# Side-chain swaps in a minibinder against FabR

The target was the bacterial HTH-type transcriptional repressor FabR.

Target sequence: MRAAAEILDEGGSEDAVTLRAVARRIGIAAPSIYRHFTDRDQILLAVVREAFAELKGRIEAELAEMDEPDARLRSVCTTYLDFALERPKRYRILFGGVWNAARAAENPEMTPAAEQIGQDVFALLAQAVQDCADAGLSRSTSAFSDATALWAGLHGLAELRPAAPMFPWPDGVLAVLVDRLALLD

Starting minibinder: SSFSPELEERAEALAELFKEEVDKNGFSDEEIIKAIALFIEEVEEIAKDAGADDEEGIDRVITKLTLYILD

Modelled complex:
């Protein structure tokens, strides 16, 4: 396989012009970002679907190897954070809000296919909480509500840890979040 | 006409360049989305200039390469 620079040289100066255009558009294109989304909705939607499918697949692979409800719940949570760490750009596309705000401005009541698979990912977390409750390991009386709180906490960790690396994050902070928000005994 | 292996190689090289810029400059969420939109435009122009008209095939290549930029 030939090197990327070699291939671009064969394409000529047009690729160098494209690089300068990237720098310029990023620096000055903020007002037009929502217009670009509407023109490319199908492709970006497919990208979002594939990123959610990766996260869902990671969770399902972990759960296939486990039987205990509390271990399964902790594994969903660690897998979510591992994904955020290993795929930070994909994580920000899924959960960062800029793409969703653009879609809401264009068609706020539409439910795209990508949102359905995102709901499937959330359902894995909610079911893990319910399974703990069914086994007598959790005091949860509403798995939807408690999984929602837990997800907000997981998202907070995913965003805050990289943003505040100097903060002395306790080694067990994830376990504290899971225990308290999923009401584990 | 379909998206030739030569055209796909050009798109791959462009994706490498975009990924390098995004990674090197620590792009914000907004900047990443702008970069993706620009990448999609550039690959579509390459396909148009070459007379490629397999829209589903072009979209599959662009989706794959956009995920690579987001790697």
């Amino acid at each position: 396989m030939r090197a990327a620079a070699e291939i671009l040289d064969e394409g000529g100066s047009e690729d160098a012009v494209t690089l300068r255009a990237v720098a310029r558009r990023i620096g000055i294109a903020a007002p037009s970002i929502y217009r670009h989304f509407t023109d490319r909705d199908q492709i970006l939607l497919a990208v979002v679907r594939e990123a959610f499918a990766e996260l869902k697949g990671r969770i399902e692979a972990e759960l296939a190897e486990m039987d205990e409800p509390d271990a399964r719940l902790r594994s969903v949570c660690t897998t979510y954070l591992d994904f955020a760490l290993e795929r930070p750009k994909r994580y920000r596309i899924l959960f960062g809000g800029v793409w969703n705000a653009a879609r809401a401005a264009e068609n706020p009541e539409m439910t795209p296919a990508a949102e359905q698979i995102g709901q499937d990912v959330f359902a894995l977390l909610a079911q893990a909480v319910q399974d703990c409750a069914d086994a007598g390991l959790s005091r949860s009386t509403s798995a939807f509500s408690d999984a929602t709180a837990l997800w907000a906490g997981l998202h907070g960790l995913a965003e805050l840890r990289p943003a505040a690396p100097m903060f002395p994050w306790p080694d067990g902070v994830l376990a504290v979040l899971v225990d308290r928000l999923a009401l584990l005994d | 006409s379909s998206f030739s292996p030569e055209l796909e190689e050009r798109a791959e090289a462009l994706a490498e360049l975009f990924k390098e810029e995004v990674d090197k400059n620590g792009f914000s969420d907004e900047e990443i989305i702008k970069a993706i939109a620009l990448f999609i435009e550039e690959v579509e122009e390459i396909a148009k200039d070459a007379g490629a008209d397999d829209e589903e095939g072009i979209d599959r290549v662009i989706t794959k390469l956009t995920l690579y930029i987001l790697d």

All structures and binding outcomes described here were predicted by computation, and none was measured.

## 1. E16Q, V22I, E41D and L70G

The first variant combined E16Q, V22I, E41D and L70G, and its predicted affinity was far lower than that of the starting design. In the starting binder, Glu16 and Val22 of helix 1 had rested against the target's Ala4 and Lys89, respectively. Binder Glu41, in helix 2, had hydrogen-bonded to target His36, while binder Leu70, at the end of helix 3, had packed against target Lys89 and Ile93.

The variant could not be placed reliably on the target. Glycine removes the leucine side chain and tends to loosen a helix, which may have mattered, but no swap could be singled out. The starting sequence remained the working design.

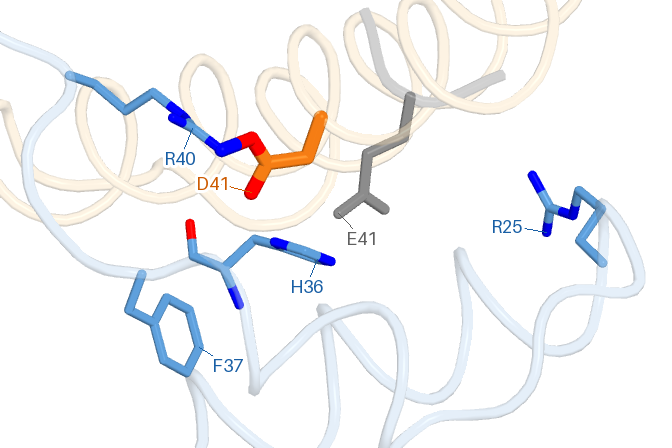
The E41D swap near target Arg25, His36, Phe37 and Arg40, with the old side chain in gray, the new one in orange and target residues in blue. Here and below, any dashes link polar atoms that lie close in one sampled model; only those that persist from model to model count as bonds in the text.

## 2. E9L, L17M, L67F and L70P

Together, E9L, L17M, L67F and L70P were predicted to diminish binding sharply. In binder helix 1, Glu9 had formed a salt bridge with target Arg2 and touched Ile7, and Leu17 had lain against target Leu8 and Leu19. In helix 3, Leu67 had packed against target Val47, Glu50 and Arg90, close to Leu70.

No dependable complex emerged, and the swaps were dropped. Proline lacks the backbone NH needed for helical hydrogen bonding, so it might have distorted the end of helix 3, although the other swaps could also have contributed.

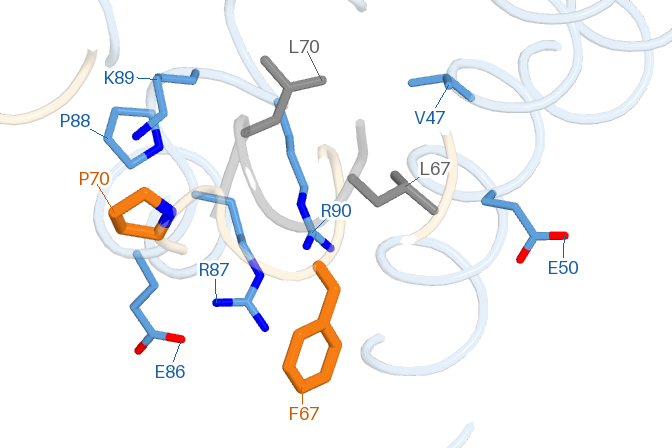
L70P and L67F laid onto the earlier design's pose, near target Val47, Glu50, Lys89 and Arg90.

## 3. T66F

T66F came out behind in the prediction. Binder Thr66, in helix 3, had sat against target Val47, and with phenylalanine the binding arrangement became uncertain. An aromatic ring can suit a nonpolar neighbor, but this one probably needed more room than the threonine had occupied. Thr66 stayed.

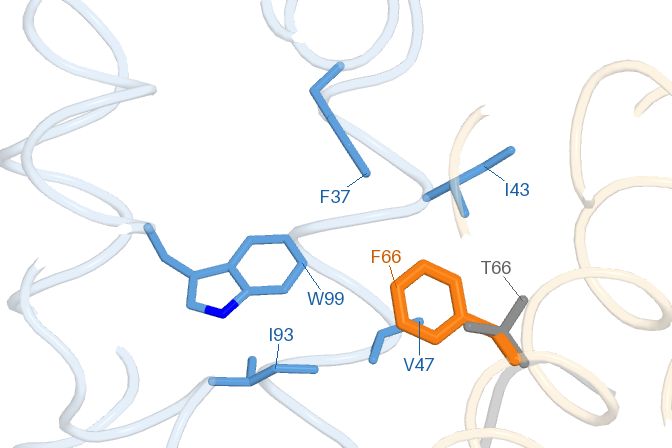
T66F with target Phe37, Ile43, Val47, Ile93 and Trp99.

## 4. L70F

Predicted affinity decreased with L70F. The binder's leucine had fitted against target Lys89 and Ile93, whereas the phenylalanine variant had no well-defined position on the target. This swap preserved hydrophobicity, so shape was the likelier problem. Leu70 was retained, and a preference for its size and branching would also fit the earlier glycine and proline variants, though those carried other changes.

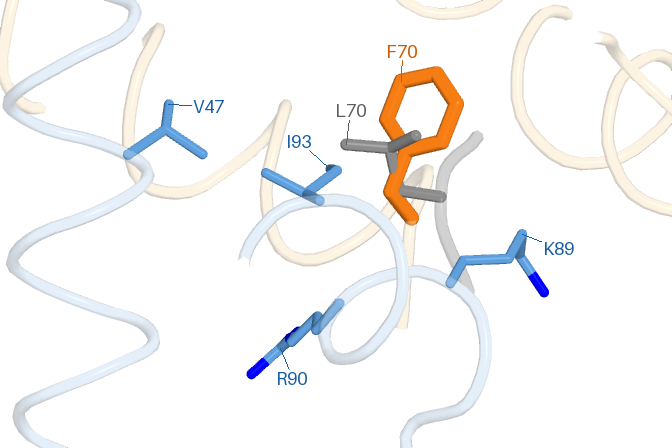
L70F beside target Val47, Lys89, Arg90 and Ile93.

## 5. D59S

D59S was predicted to boost binding greatly. In binder helix 3, Asp59 had pressed against target Ile43, which the smaller serine only grazed. Meanwhile, the salt bridge to target Arg40 passed from binder Glu44 to binder Glu41.

The gain was therefore unlikely to reflect extra packing at position 59. A carboxylate is costly to strip of water beside a nonpolar side chain, and neutral serine may have relieved that cost. This variant became the working design.

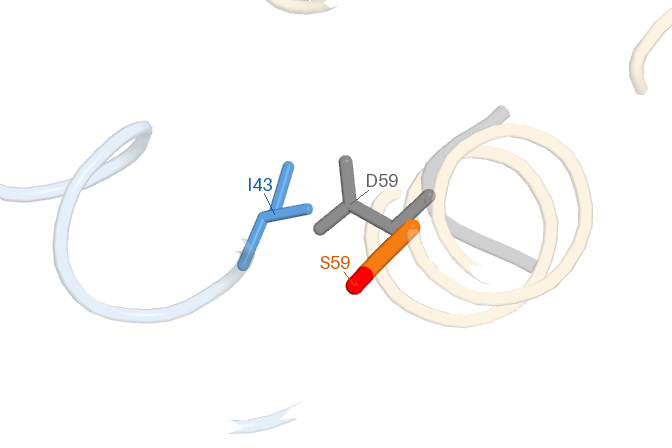
D59S next to target Ile43.

## 6. L67I

With L67I, predicted affinity was much lower than for the working design. The binder's isoleucine still touched target Val47 and Glu50 and kept the backbone hydrogen bond to Arg90, but it lost leucine's packing against that arginine. The binder also shifted: its Leu70 gained a backbone hydrogen bond to target Arg90, and its Glu41 stopped packing against target Arg40.

Isoleucine branches closer to the backbone than leucine does, and that difference apparently unsettled the fit of helix 3. Leu67 was kept.

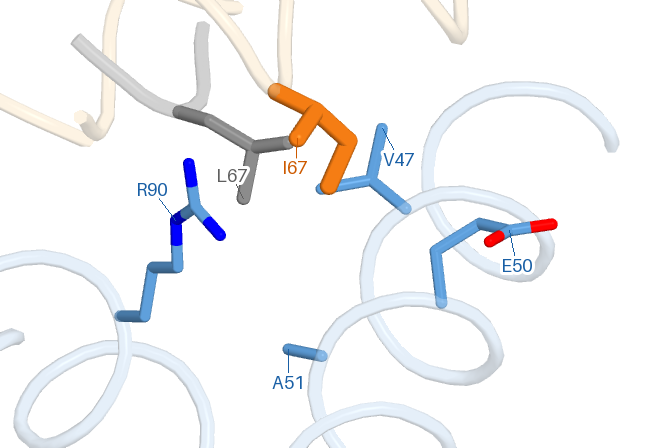
L67I among target Val47, Glu50, Ala51 and Arg90.

## 7. K34A

The K34A variant came out far behind in the prediction. In the working design, Lys34 of binder helix 2 had lain against the target's Tyr34. Lysine's long hydrocarbon stem can cover an aromatic ring while its charged tip stays in water, and alanine has no such reach. Losing that contact may explain why no convincing complex was found. The swap was discarded.

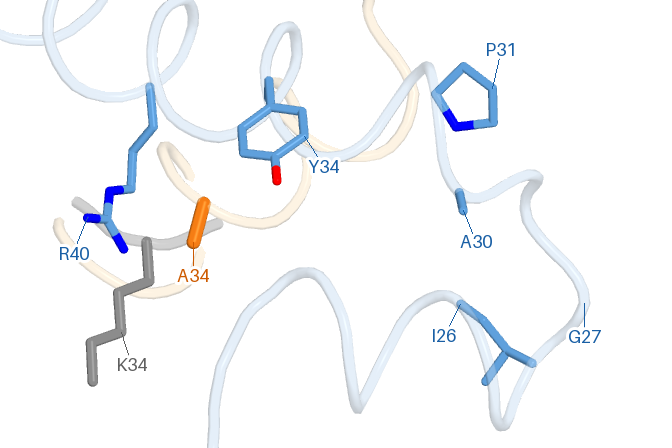
K34A near target Ile26, Ala30, Pro31 and Tyr34.

## 8. E30A, T63L, Y68R and D71E

Predicted affinity decreased steeply when E30A, T63L, Y68R and D71E were combined. Binder positions 30 and 68 made only glancing contacts before and after. In helix 3, Leu63 kept threonine's contacts with target Ala46 and Val47 and also reached Glu50, but the binder moved and its Leu67 left target Val47.

At the binder's C-terminus, Asp71 had formed salt bridges with target Arg87 and Arg90. Glu71 lost these despite having the same charge, keeping only the backbone hydrogen bond to target Lys89. Either the longer acid or the bulkier Leu63 might have disturbed the fit. None of the swaps was carried forward.

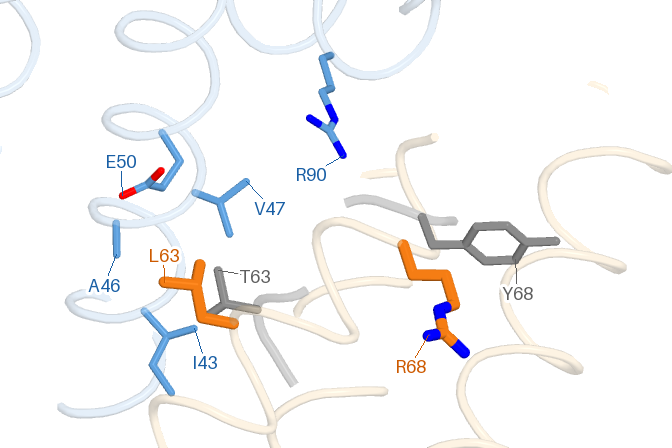
T63L and Y68R with target Ala46, Val47, Glu50 and Arg90.

## 9. E41Q

E41Q left predicted affinity essentially unchanged. Binder Glu41 had packed against target Phe37 and Arg40 and formed a salt bridge with the arginine; neutral glutamine kept only the packing against Arg40. Elsewhere, binder Phe27 gained contact with target Val22, and binder Asp29 lost contact with target Val98.

The salt bridge thus seemed dispensable, perhaps because water competes well for charges at a protein surface. The working design kept Glu41.

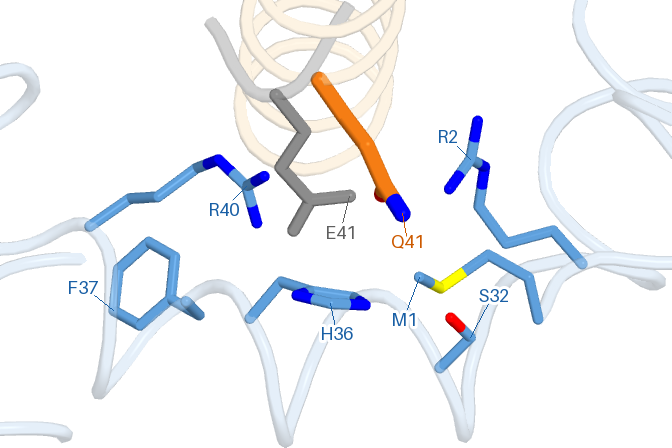
E41Q near target His36, Phe37 and Arg40.

## 10. E55K

Predicted affinity increased with E55K. Neither glutamate nor lysine at this position in binder helix 3 made a persistent target contact, although nearby binder Ser59 now packed against target Ile43.

The contacts did not readily explain the gain. Reversing a charge on this very acidic binder may have eased longer-range repulsion from acidic target residues. Lys55 joined Ser59 in the working design.

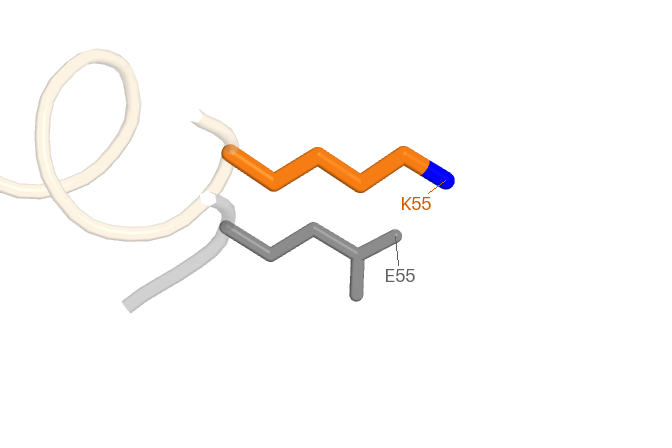
E55K, with no target residue close enough to be drawn.

## 11. I62W

I62W was predicted to diminish binding severely. Binder Ile62, in helix 3, had packed against target Ile43, and the tryptophan variant yielded no trustworthy complex. The large, rigid indole probably could not fit between the helices, echoing the result with phenylalanine one turn away at binder position 66. The swap was rejected.

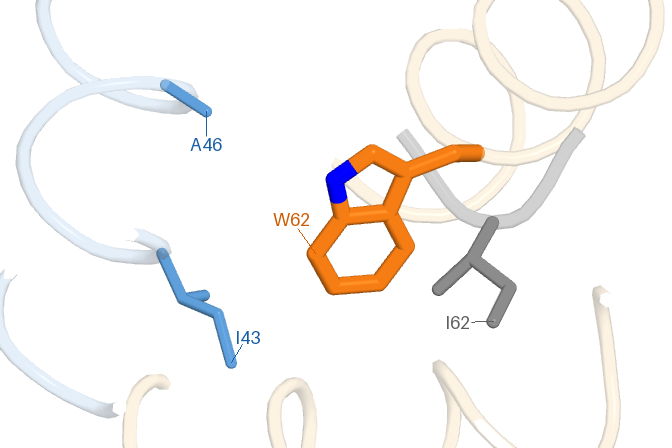
I62W beside target Ile43 and Ala46.

## 12. E9R

Predicted affinity was lower with E9R. By this stage, Glu9 of binder helix 1 only brushed target Arg2 and Ile7. Arginine made no lasting contact, and binder Glu41 lost its packing against target Phe37. A positive charge near Arg2 may have been unfavorable, though such faint contacts left the cause uncertain. Glu9 remained.

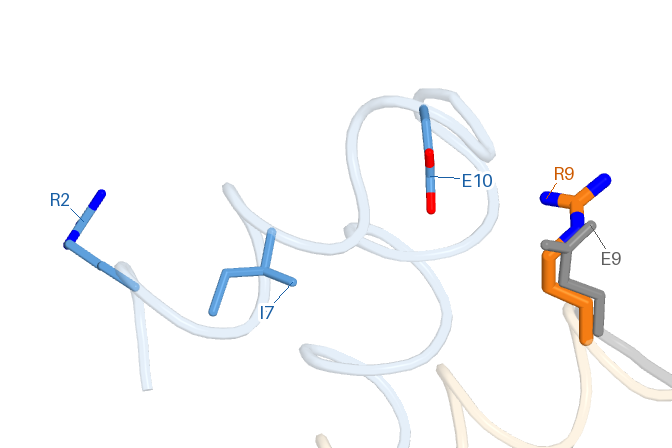
E9R with target Arg2, Ile7 and Glu10.

## 13. I32K

I32K came out a long way behind in the prediction. Ile32, in binder helix 2, had nestled against target Lys89 and Ile93, and the lysine variant could not be positioned with confidence. The swap presumably sacrificed nonpolar packing while bringing a positive charge close to the target's own lysine. Ile32 was retained.

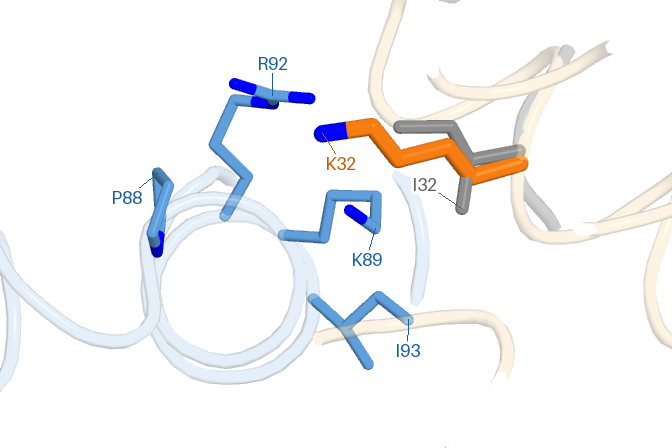
I32K laid onto the earlier design's pose, near target Pro88, Lys89, Arg92 and Ile93.

## 14. E16D, E30L, E31D and A35Q

The combination of E16D, E30L, E31D and A35Q was predicted to diminish binding greatly. Binder Leu30 touched target Val98 just as glutamate had. The shorter Asp16 no longer reached target Ala4, and in helix 2 both Asp31 and Gln35 lost the contact their predecessors had made with target Ile26.

Binder Ala13 and Leu17 also came away from target Leu8, and binder Phe18 from target Val22. This suggested a general loosening along the target's N-terminal region, which could not be assigned to one swap. The working design was unchanged.

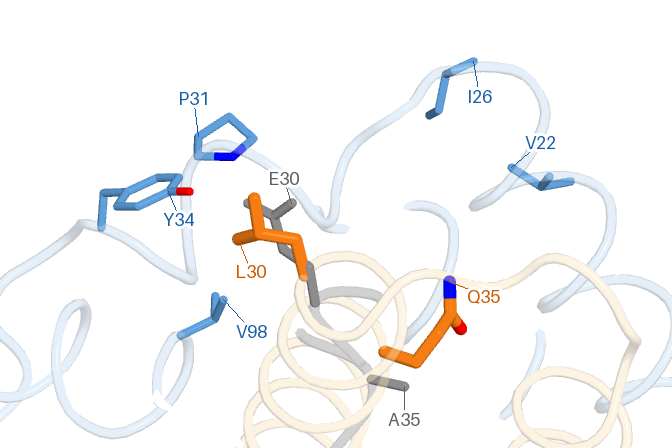
E30L and A35Q near target Val22, Ile26, Tyr34 and Val98.

## 15. D29A, I33M, E41D and I62A

The variant carrying D29A, I33M, E41D and I62A came out ahead in the prediction. In binder helix 2, Met33 kept isoleucine's contacts with target Ile93, Val98 and Trp99 and extended to Leu44 and Arg103. Binder Ala29 gave up aspartate's salt bridge to target Arg92 but still packed against that residue, and it touched Gly96 in place of Val98.

Binder Asp41 preserved the Phe37 contact and the Arg40 salt bridge, so E41D, also present in the first variant, was tolerable in this setting. Binder Ala62 still met target Ile43, and binder Ile69 gained a backbone hydrogen bond to target Lys89. Flexible methionine may have filled its largely nonpolar site more completely, but its contribution was not isolated. All four swaps entered the working design.

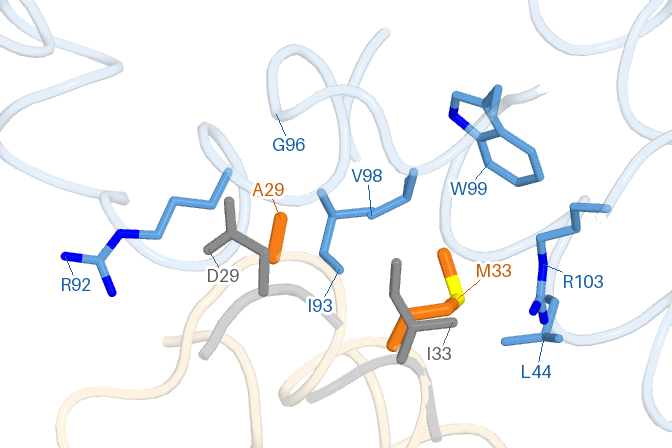
I33M and D29A with target Leu44, Arg92, Ile93, Gly96, Val98, Trp99 and Arg103.

## 16. E44F

Predicted affinity was far lower with E44F. Glu44, in binder helix 2, had sat close to the like-charged target Asp39, so removing its charge might have seemed helpful. Yet the phenylalanine variant had no reliable bound arrangement. The old contact did not explain this, although a bulky nonpolar ring may have suited the charged surroundings poorly. Glu44 stayed.

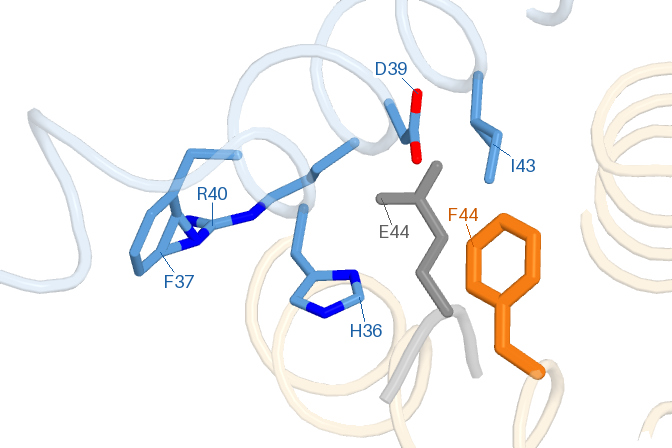
E44F near target His36, Phe37, Asp39, Arg40 and Ile43.

## The final design and what FabR favored

The best design was variant 15, which carried D29A, I33M, E41D, E55K, D59S and I62A. Its predicted affinity was far higher than that of the starting binder, and its interface was modelled with confidence.

Final sequence: SSFSPELEERAEALAELFKEEVDKNGFSAEEIMKAIALFIDEVEEIAKDAGADDKEGISRVATKLTLYILD

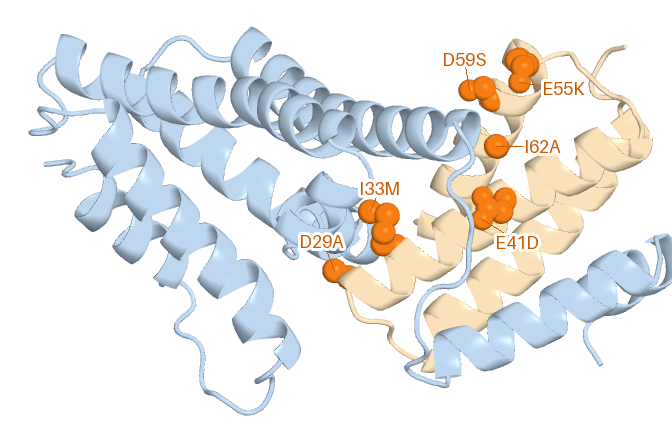
The whole final complex, with the target in pale blue, the binder in pale orange and side chains that differ from the start as orange spheres.

The predictions favored a closely fitted nonpolar core. Binder Ile32 and Leu70 covered target Lys89 and Ile93, Met33 reached among Leu44, Ile93, Val98 and Trp99, and Leu67 lay against Val47, Glu50 and Arg90. Binder Ile36 and Ile40 added packing on target Leu44, while Ala13 and Leu17 met target Leu8. Where helix 3 crossed target Ile43 and Val47, the favored design used small, uncharged side chains: Ser59, Ala62, Thr63 and Thr66.

Around this core, the predictions favored complementary charge. In the final complex, binder Lys55 paired with target Asp39, Asp23 with target Lys89, and Asp71 with target Arg87 and Arg90. Binder Asp41 paired with target Arg40, though a neutral glutamine had been tolerated there.

The predictions argued against aromatic bulk at binder positions 44, 62, 66 and 70, an acid at 59, and a positive charge at 9 or 32. They also disfavored trimming Lys34 to alanine or replacing Leu67 with even the closely related isoleucine.